The target was a bacterial iron-only hydrogenase system regulator.

Target sequence: MRRIAVIGAILEKPGVSQKAFNDTISSFKGIVKGRMGIPVAEEDLAVISITLQGDLDEINALTGKLGNLPGVTVRTAVSSDLKAGGA

Starting nanobody (VHH), numbered sequentially along the chain: QVQLQESGGGLVQPGGSLRLSCAASGFTVNDYFMSWVRQAPGEGREWVSYIYSNTTKTYYARSVKGRFTIARDNVKNTLYLLMDSLKSDDTAVYYCARQGVDDETNEIEIHWGQGTQVTVSS

Every structure and outcome described here was predicted by computer, and none was measured in an experiment.

The first mutant carried p.Phe33Asn in the binder's CDR1, where the phenylalanine ring had rested against Asp57, Asn60 and Ala61 on a target helix. The mutation was predicted to impair binding, so the starting nanobody remained the parent sequence, the design on which the next mutant was built. The mutant could not be placed reliably on the target, which left its contacts unknown. A small, polar amide probably covered the helix surface less well than the ring had.

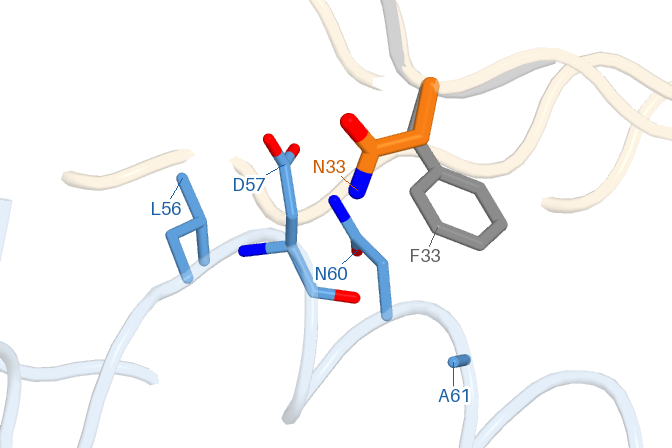
Binder p.Phe33Asn laid onto the parent's pose, with the old side chain in gray, the new one in orange and target Leu56, Asp57, Asn60 and Ala61 in blue. In every panel, a dashed line is a polar contact in that particular model; the text goes by what most predictions agree on, which may be fewer bonds.

In CDR3, p.Asn106Pro replaced a residue whose backbone had hydrogen-bonded to that of Val78, on a target strand. Predicted affinity decreased, and no dependable binding geometry emerged. Proline lacks an amide hydrogen and restricts backbone angles, either of which could have disturbed the pairing between loop and strand.

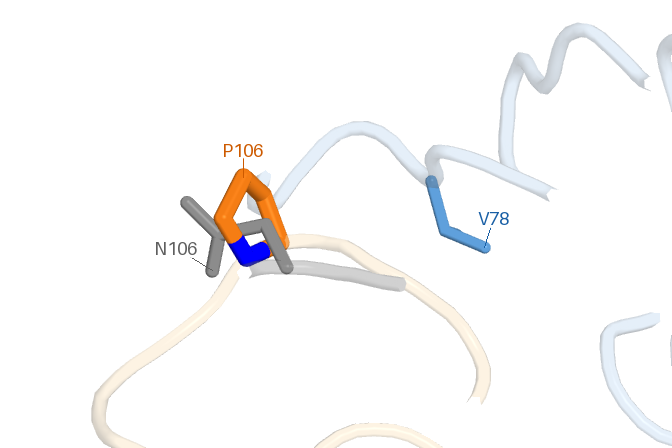
Binder p.Asn106Pro beside target Val78.

The mutation p.Tyr52Lys altered a CDR2 tyrosine that had lain against target Asp57 and Glu58 and hydrogen-bonded to the latter. The modelled interaction got weaker, with the position of the lysine left uncertain. A positive charge looked complementary to these acidic residues, but exposed salt bridges often contribute little, and a flexible chain may have been a poor substitute for a rigid ring and its hydroxyl.

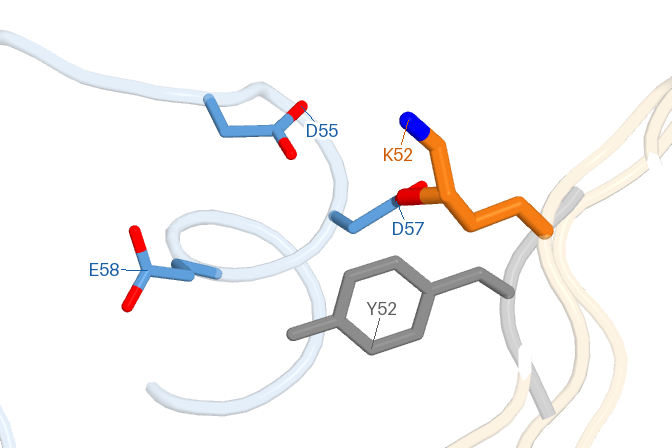
Binder p.Tyr52Lys near target Asp55, Asp57 and Glu58.

Next came p.Ile108Gln in CDR3. The isoleucine had nestled between the target's helix (Ile59, Asn60, Thr63) and strand (Thr76, Val78), while its backbone hydrogen-bonded to that of Thr76. This change was predicted to impair binding. No trustworthy contacts could be assigned, but glutamine probably brought a polar group into a site better suited to hydrocarbon.

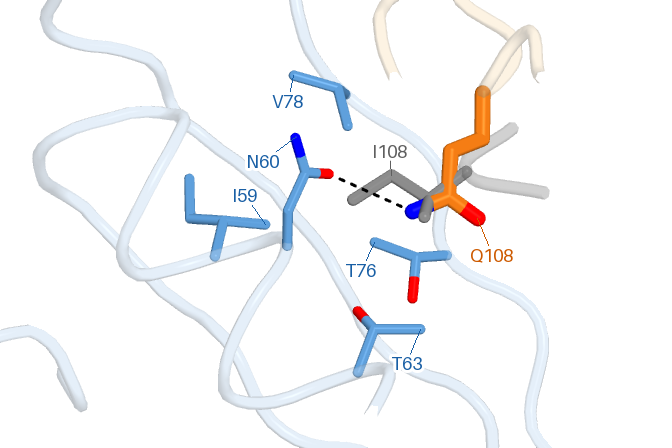
Binder p.Ile108Gln among target Ile59, Asn60, Thr63, Thr76 and Val78.

A double mutant combined p.Thr58Ser in CDR2 with p.Glu107Leu in CDR3. Binder Thr58 had made no consistent contact, whereas Glu107 had formed a salt bridge with target Arg75 and leaned on Thr76 and Ala77. Predicted affinity increased, and both mutations entered the parent sequence. Ser58 likewise found no regular partner, Leu107 lay against target Ala77, and binder Glu109 took over the salt bridge to Arg75. The loop may thus have gained a nonpolar contact without giving up its charge pairing, although neither mutation was tested alone and the credit could not be divided.

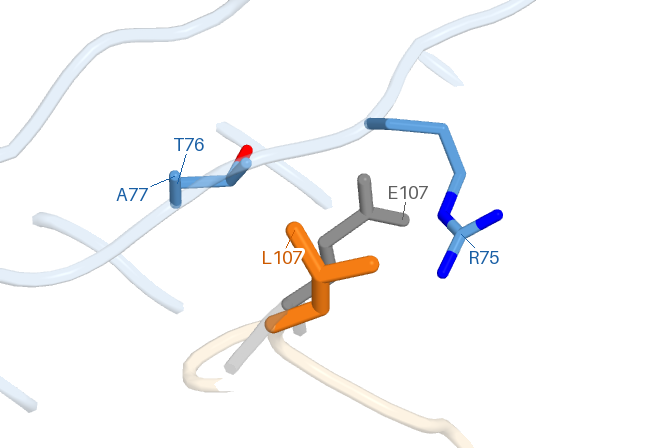
Binder p.Glu107Leu alongside target Arg75, Thr76 and Ala77.

The CDR3 mutation p.Gln99Lys replaced a glutamine that had pressed against target Asn60 and hydrogen-bonded to both its side chain and its backbone. The modelled interaction became weaker than that of the new parent, and the complex had no well-defined arrangement. Lysine may have placed a charge where it was partly shielded from water and had no acidic partner.

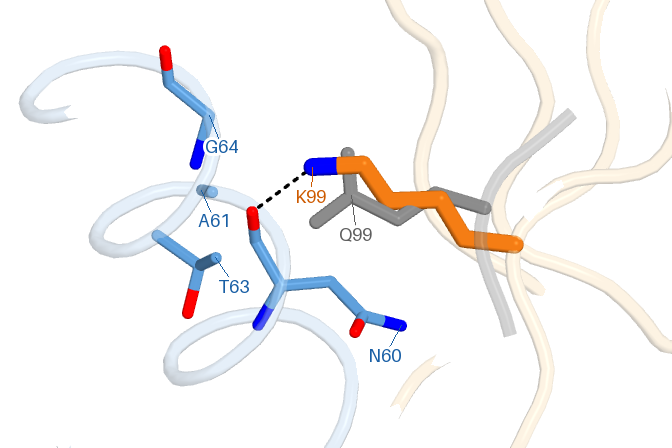
Binder p.Gln99Lys facing target Asn60, Ala61, Thr63 and Gly64.

The mutations p.Phe33Ser and p.Ile108Tyr were made together, changing both the ring over target Asp57, Asn60 and Ala61 and the side chain lodged between helix and strand. Predicted affinity decreased sharply, and the binder's placement became unreliable. Serine could have been too small and polar for the first site, and tyrosine too bulky for the second, but their effects could not be separated.

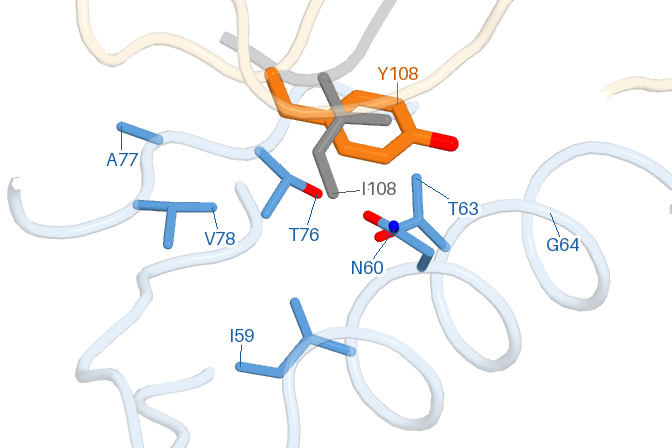
Binder p.Ile108Tyr with target residues including Ile59, Asn60, Thr63, Thr76 and Val78.

In p.Val101Trp, the residue replaced was a CDR3 valine that had touched target Leu56 and Val78. The mutation was predicted to impair binding severely. With no credible structure to inspect, crowding was only a plausible explanation: tryptophan is also hydrophobic, but it needs much more room than valine.

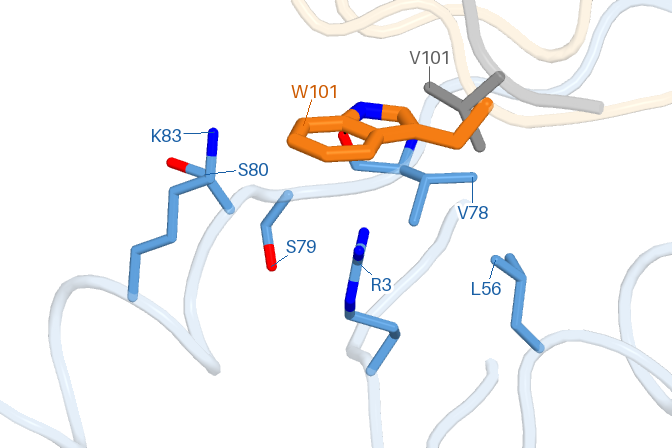
Binder p.Val101Trp with target Leu56 and Val78, together with Arg3, Ser79, Ser80 and Lys83.

The mutation p.Gln99His returned to the glutamine that had hydrogen-bonded to target Asn60. The modelled interaction got stronger, and His99 was carried forward. The histidine still lay against Asn60, though without the hydrogen bonds, and binder Tyr50 gained a contact with target Lys65. Those bonds were evidently dispensable. A compact, largely neutral ring may have fitted the helix better than either the flexible glutamine or the charged lysine.

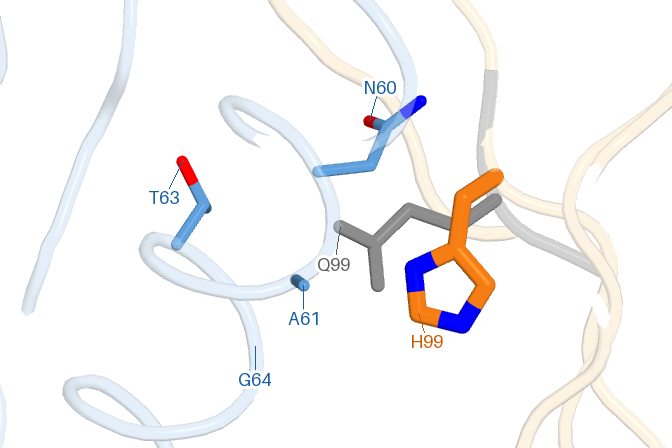
Binder p.Gln99His facing target Asn60, Ala61, Thr63 and Gly64.

In CDR2, p.Tyr50Thr replaced the tyrosine that now spanned target Ala61 and Lys65. A large decrease in predicted affinity followed, and no clear binding mode was found. Threonine was probably too short to reach the stretch of helix that the aromatic ring had covered.

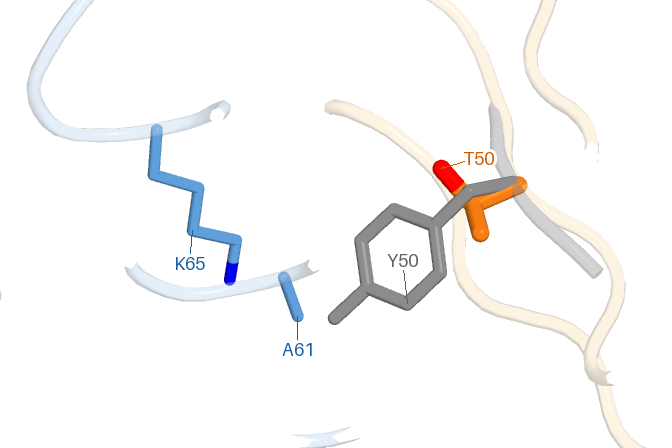
Binder p.Tyr50Thr laid onto the parent's pose, beside target Ala61 and Lys65.

The mutation p.Asp102Tyr changed a CDR3 aspartate that had no persistent contact with the target. The modelled interaction got much weaker, and the mutant's orientation was uncertain. The contacts did not explain this result. The aspartate might have supported the shape of the loop, or the larger ring might have got in the way.

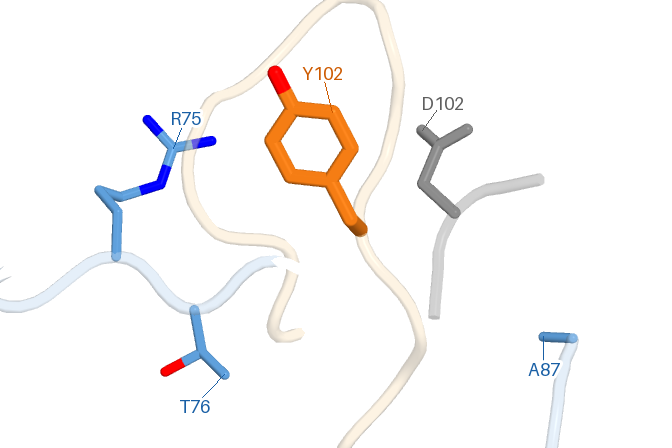
Binder p.Asp102Tyr laid onto the parent's pose, with target Arg75, Thr76 and Ala87.

Farther along CDR3, p.Glu109Ile replaced the glutamate that had taken up the salt bridge with target Arg75. It was predicted to impair binding. Ile109 made no lasting contact with the target, so the likely cost was the loss of a charge pair with no new packing in exchange.

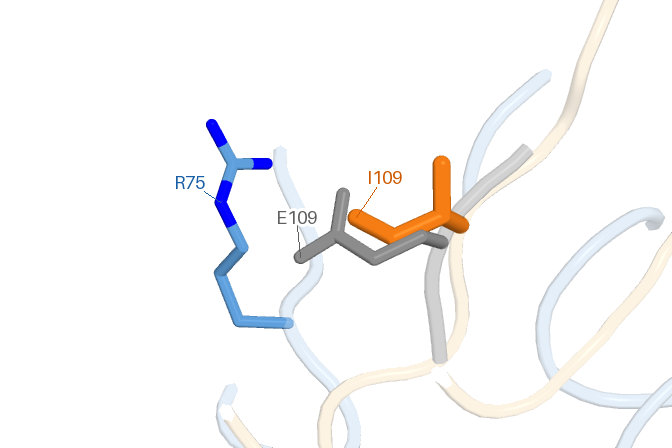
Binder p.Glu109Ile near target Arg75.

The adjacent mutations p.Val101Thr and p.Asp102Pro came as a pair. The valine had sat against target Leu56 and Val78, while the aspartate had no regular partner on the target. Predicted affinity fell steeply, and the new contacts could not be established. Threonine would have put a hydroxyl against a nonpolar patch, and proline could have bent the loop; either or both might have been responsible.

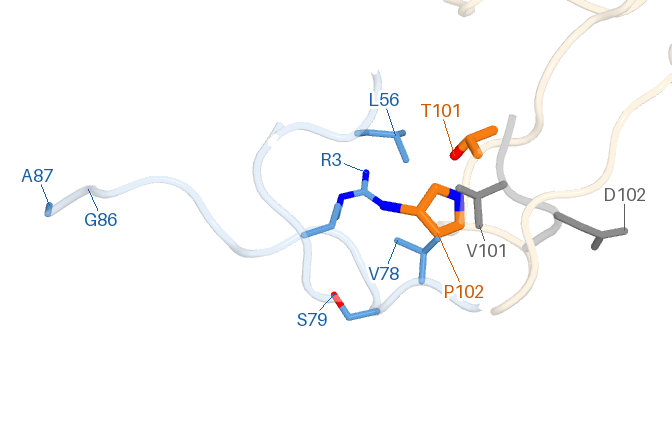
Binder p.Val101Thr and p.Asp102Pro with target residues including Arg3, Leu56, Val78 and Ser79.

The mutation p.Phe33Asn was then made again, this time in the parent sequence containing Ser58, His99 and Leu107. The ring had still covered target Asp57, Asn60 and Ala61. Here the change was predicted to impair binding greatly, and once more it gave no reliable complex. The changes elsewhere had apparently not removed the need for a nonpolar side chain at this position.

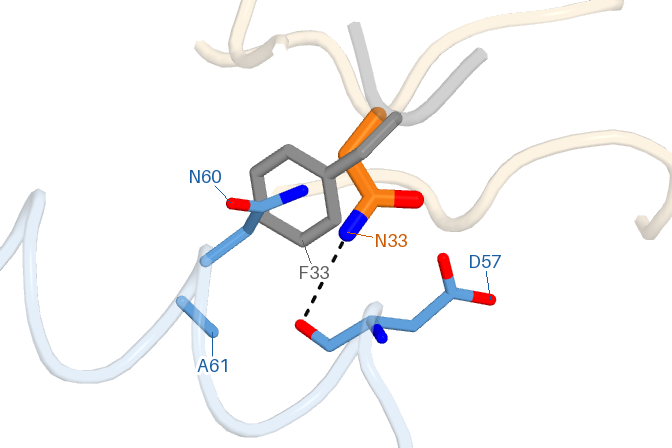
Binder p.Phe33Asn beside target Asp57, Asn60 and Ala61.

With p.Ile108Asn, asparagine replaced the isoleucine surrounded by target Ile59, Asn60, Thr63, Thr76 and Val78. The modelled interaction became far weaker, with no settled arrangement of the two proteins. Taken with the glutamine mutant, this suggested that the site tolerated amides poorly, since they give up favorable contacts with water on being buried.

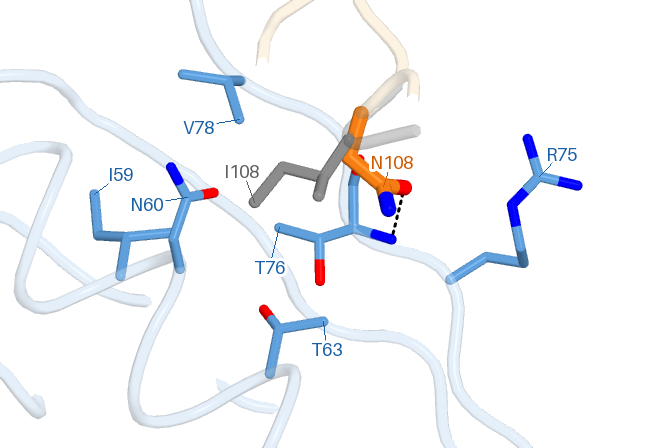
Binder p.Ile108Asn among target Ile59, Asn60, Thr63, Arg75, Thr76 and Val78.

The mutation p.Phe33Leu exchanged the ring over target Asp57, Asn60 and Ala61 for a branched aliphatic side chain. Predicted affinity increased, and Leu33 joined the parent sequence. The leucine kept the contacts with Asn60 and Ala61 but not Asp57, and the binder's framework residue Trp47 lost its contact with target Gly64. These losses did not by themselves explain the gain. Because asparagine, of similar size, had fared poorly, the position seemed to favor nonpolar character without requiring an aromatic ring.

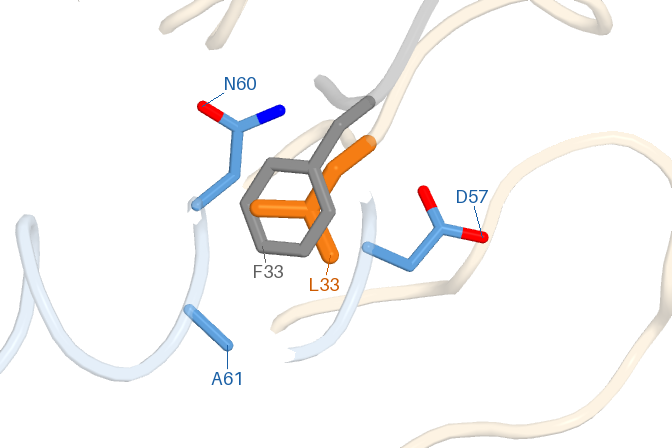
Binder p.Phe33Leu beside target Asp57, Asn60 and Ala61.

Another CDR3 mutant paired p.Gly100Leu with p.Val101Thr. The glycine had only grazed target Asn60, and the valine had rested on target Leu56 and Val78. The pair was predicted to impair binding markedly, and its interface could not be defined. Leucine may have crowded or stiffened the loop, while threonine may have weakened the nonpolar contact. Both mutants containing Thr101 had large predicted losses, but each also carried a second mutation.

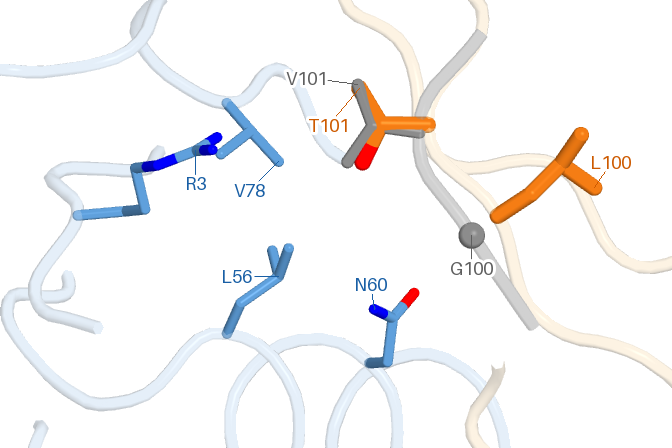
Binder p.Gly100Leu and p.Val101Thr with target Arg3, Leu56, Asn60 and Val78.

The best design overall carried p.Phe33Leu, p.Thr58Ser, p.Gln99His and p.Glu107Leu. Its modelled interaction was far stronger than that of the starting nanobody, although the interface was predicted with only moderate confidence.

Final sequence: QVQLQESGGGLVQPGGSLRLSCAASGFTVNDYLMSWVRQAPGEGREWVSYIYSNTTKSYYARSVKGRFTIARDNVKNTLYLLMDSLKSDDTAVYYCARHGVDDETNLIEIHWGQGTQVTVSS

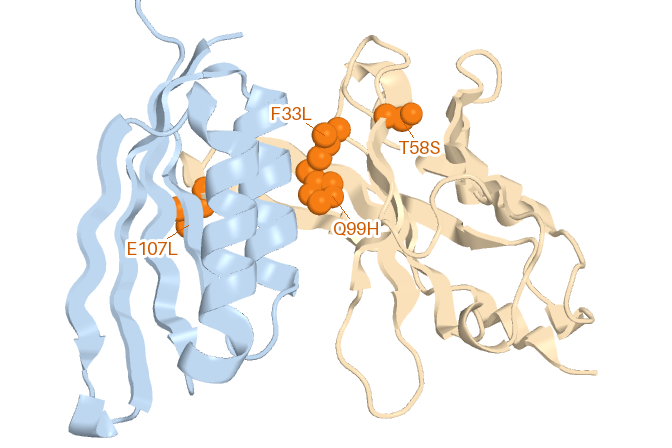
The whole final complex, with the target in pale blue, the binder in pale orange and the side chains that differ from the start as orange spheres.

Taken together, the predictions favored a binder that covered the target's helix from Leu56 to Lys65 and paired with its strand from Thr76 to Val78. In CDR3, this meant modestly sized hydrophobic side chains: Ile108 between helix and strand, and Val101 against target Leu56 and Val78. Binder Leu107, favored only in combination with Ser58, lay on target Ala77, while the backbones of binder Asn106 and Ile108 hydrogen-bonded to the strand. Glutamate was preferred to isoleucine at binder position 109, near target Arg75, although that salt bridge was not among the final design's contacts.

Along the helix, the predictions favored a nonpolar leucine at binder position 33 and a histidine at 99, both against target Asn60, with tyrosines retained at 50 and 52. Binder Tyr52 and Ser53 supplied hydrogen bonds to target Glu58 and Asp57, respectively, and binder Trp47 and Tyr50 met target Lys65; Trp47 and Ser53 were never varied. The binder changes that the predictions argued against were polar amides at 33 or 108, lysine at 52 or 99, a short side chain at 50, large aromatic rings at 101 or 102, and proline at 106, where the loop paired with the target's strand.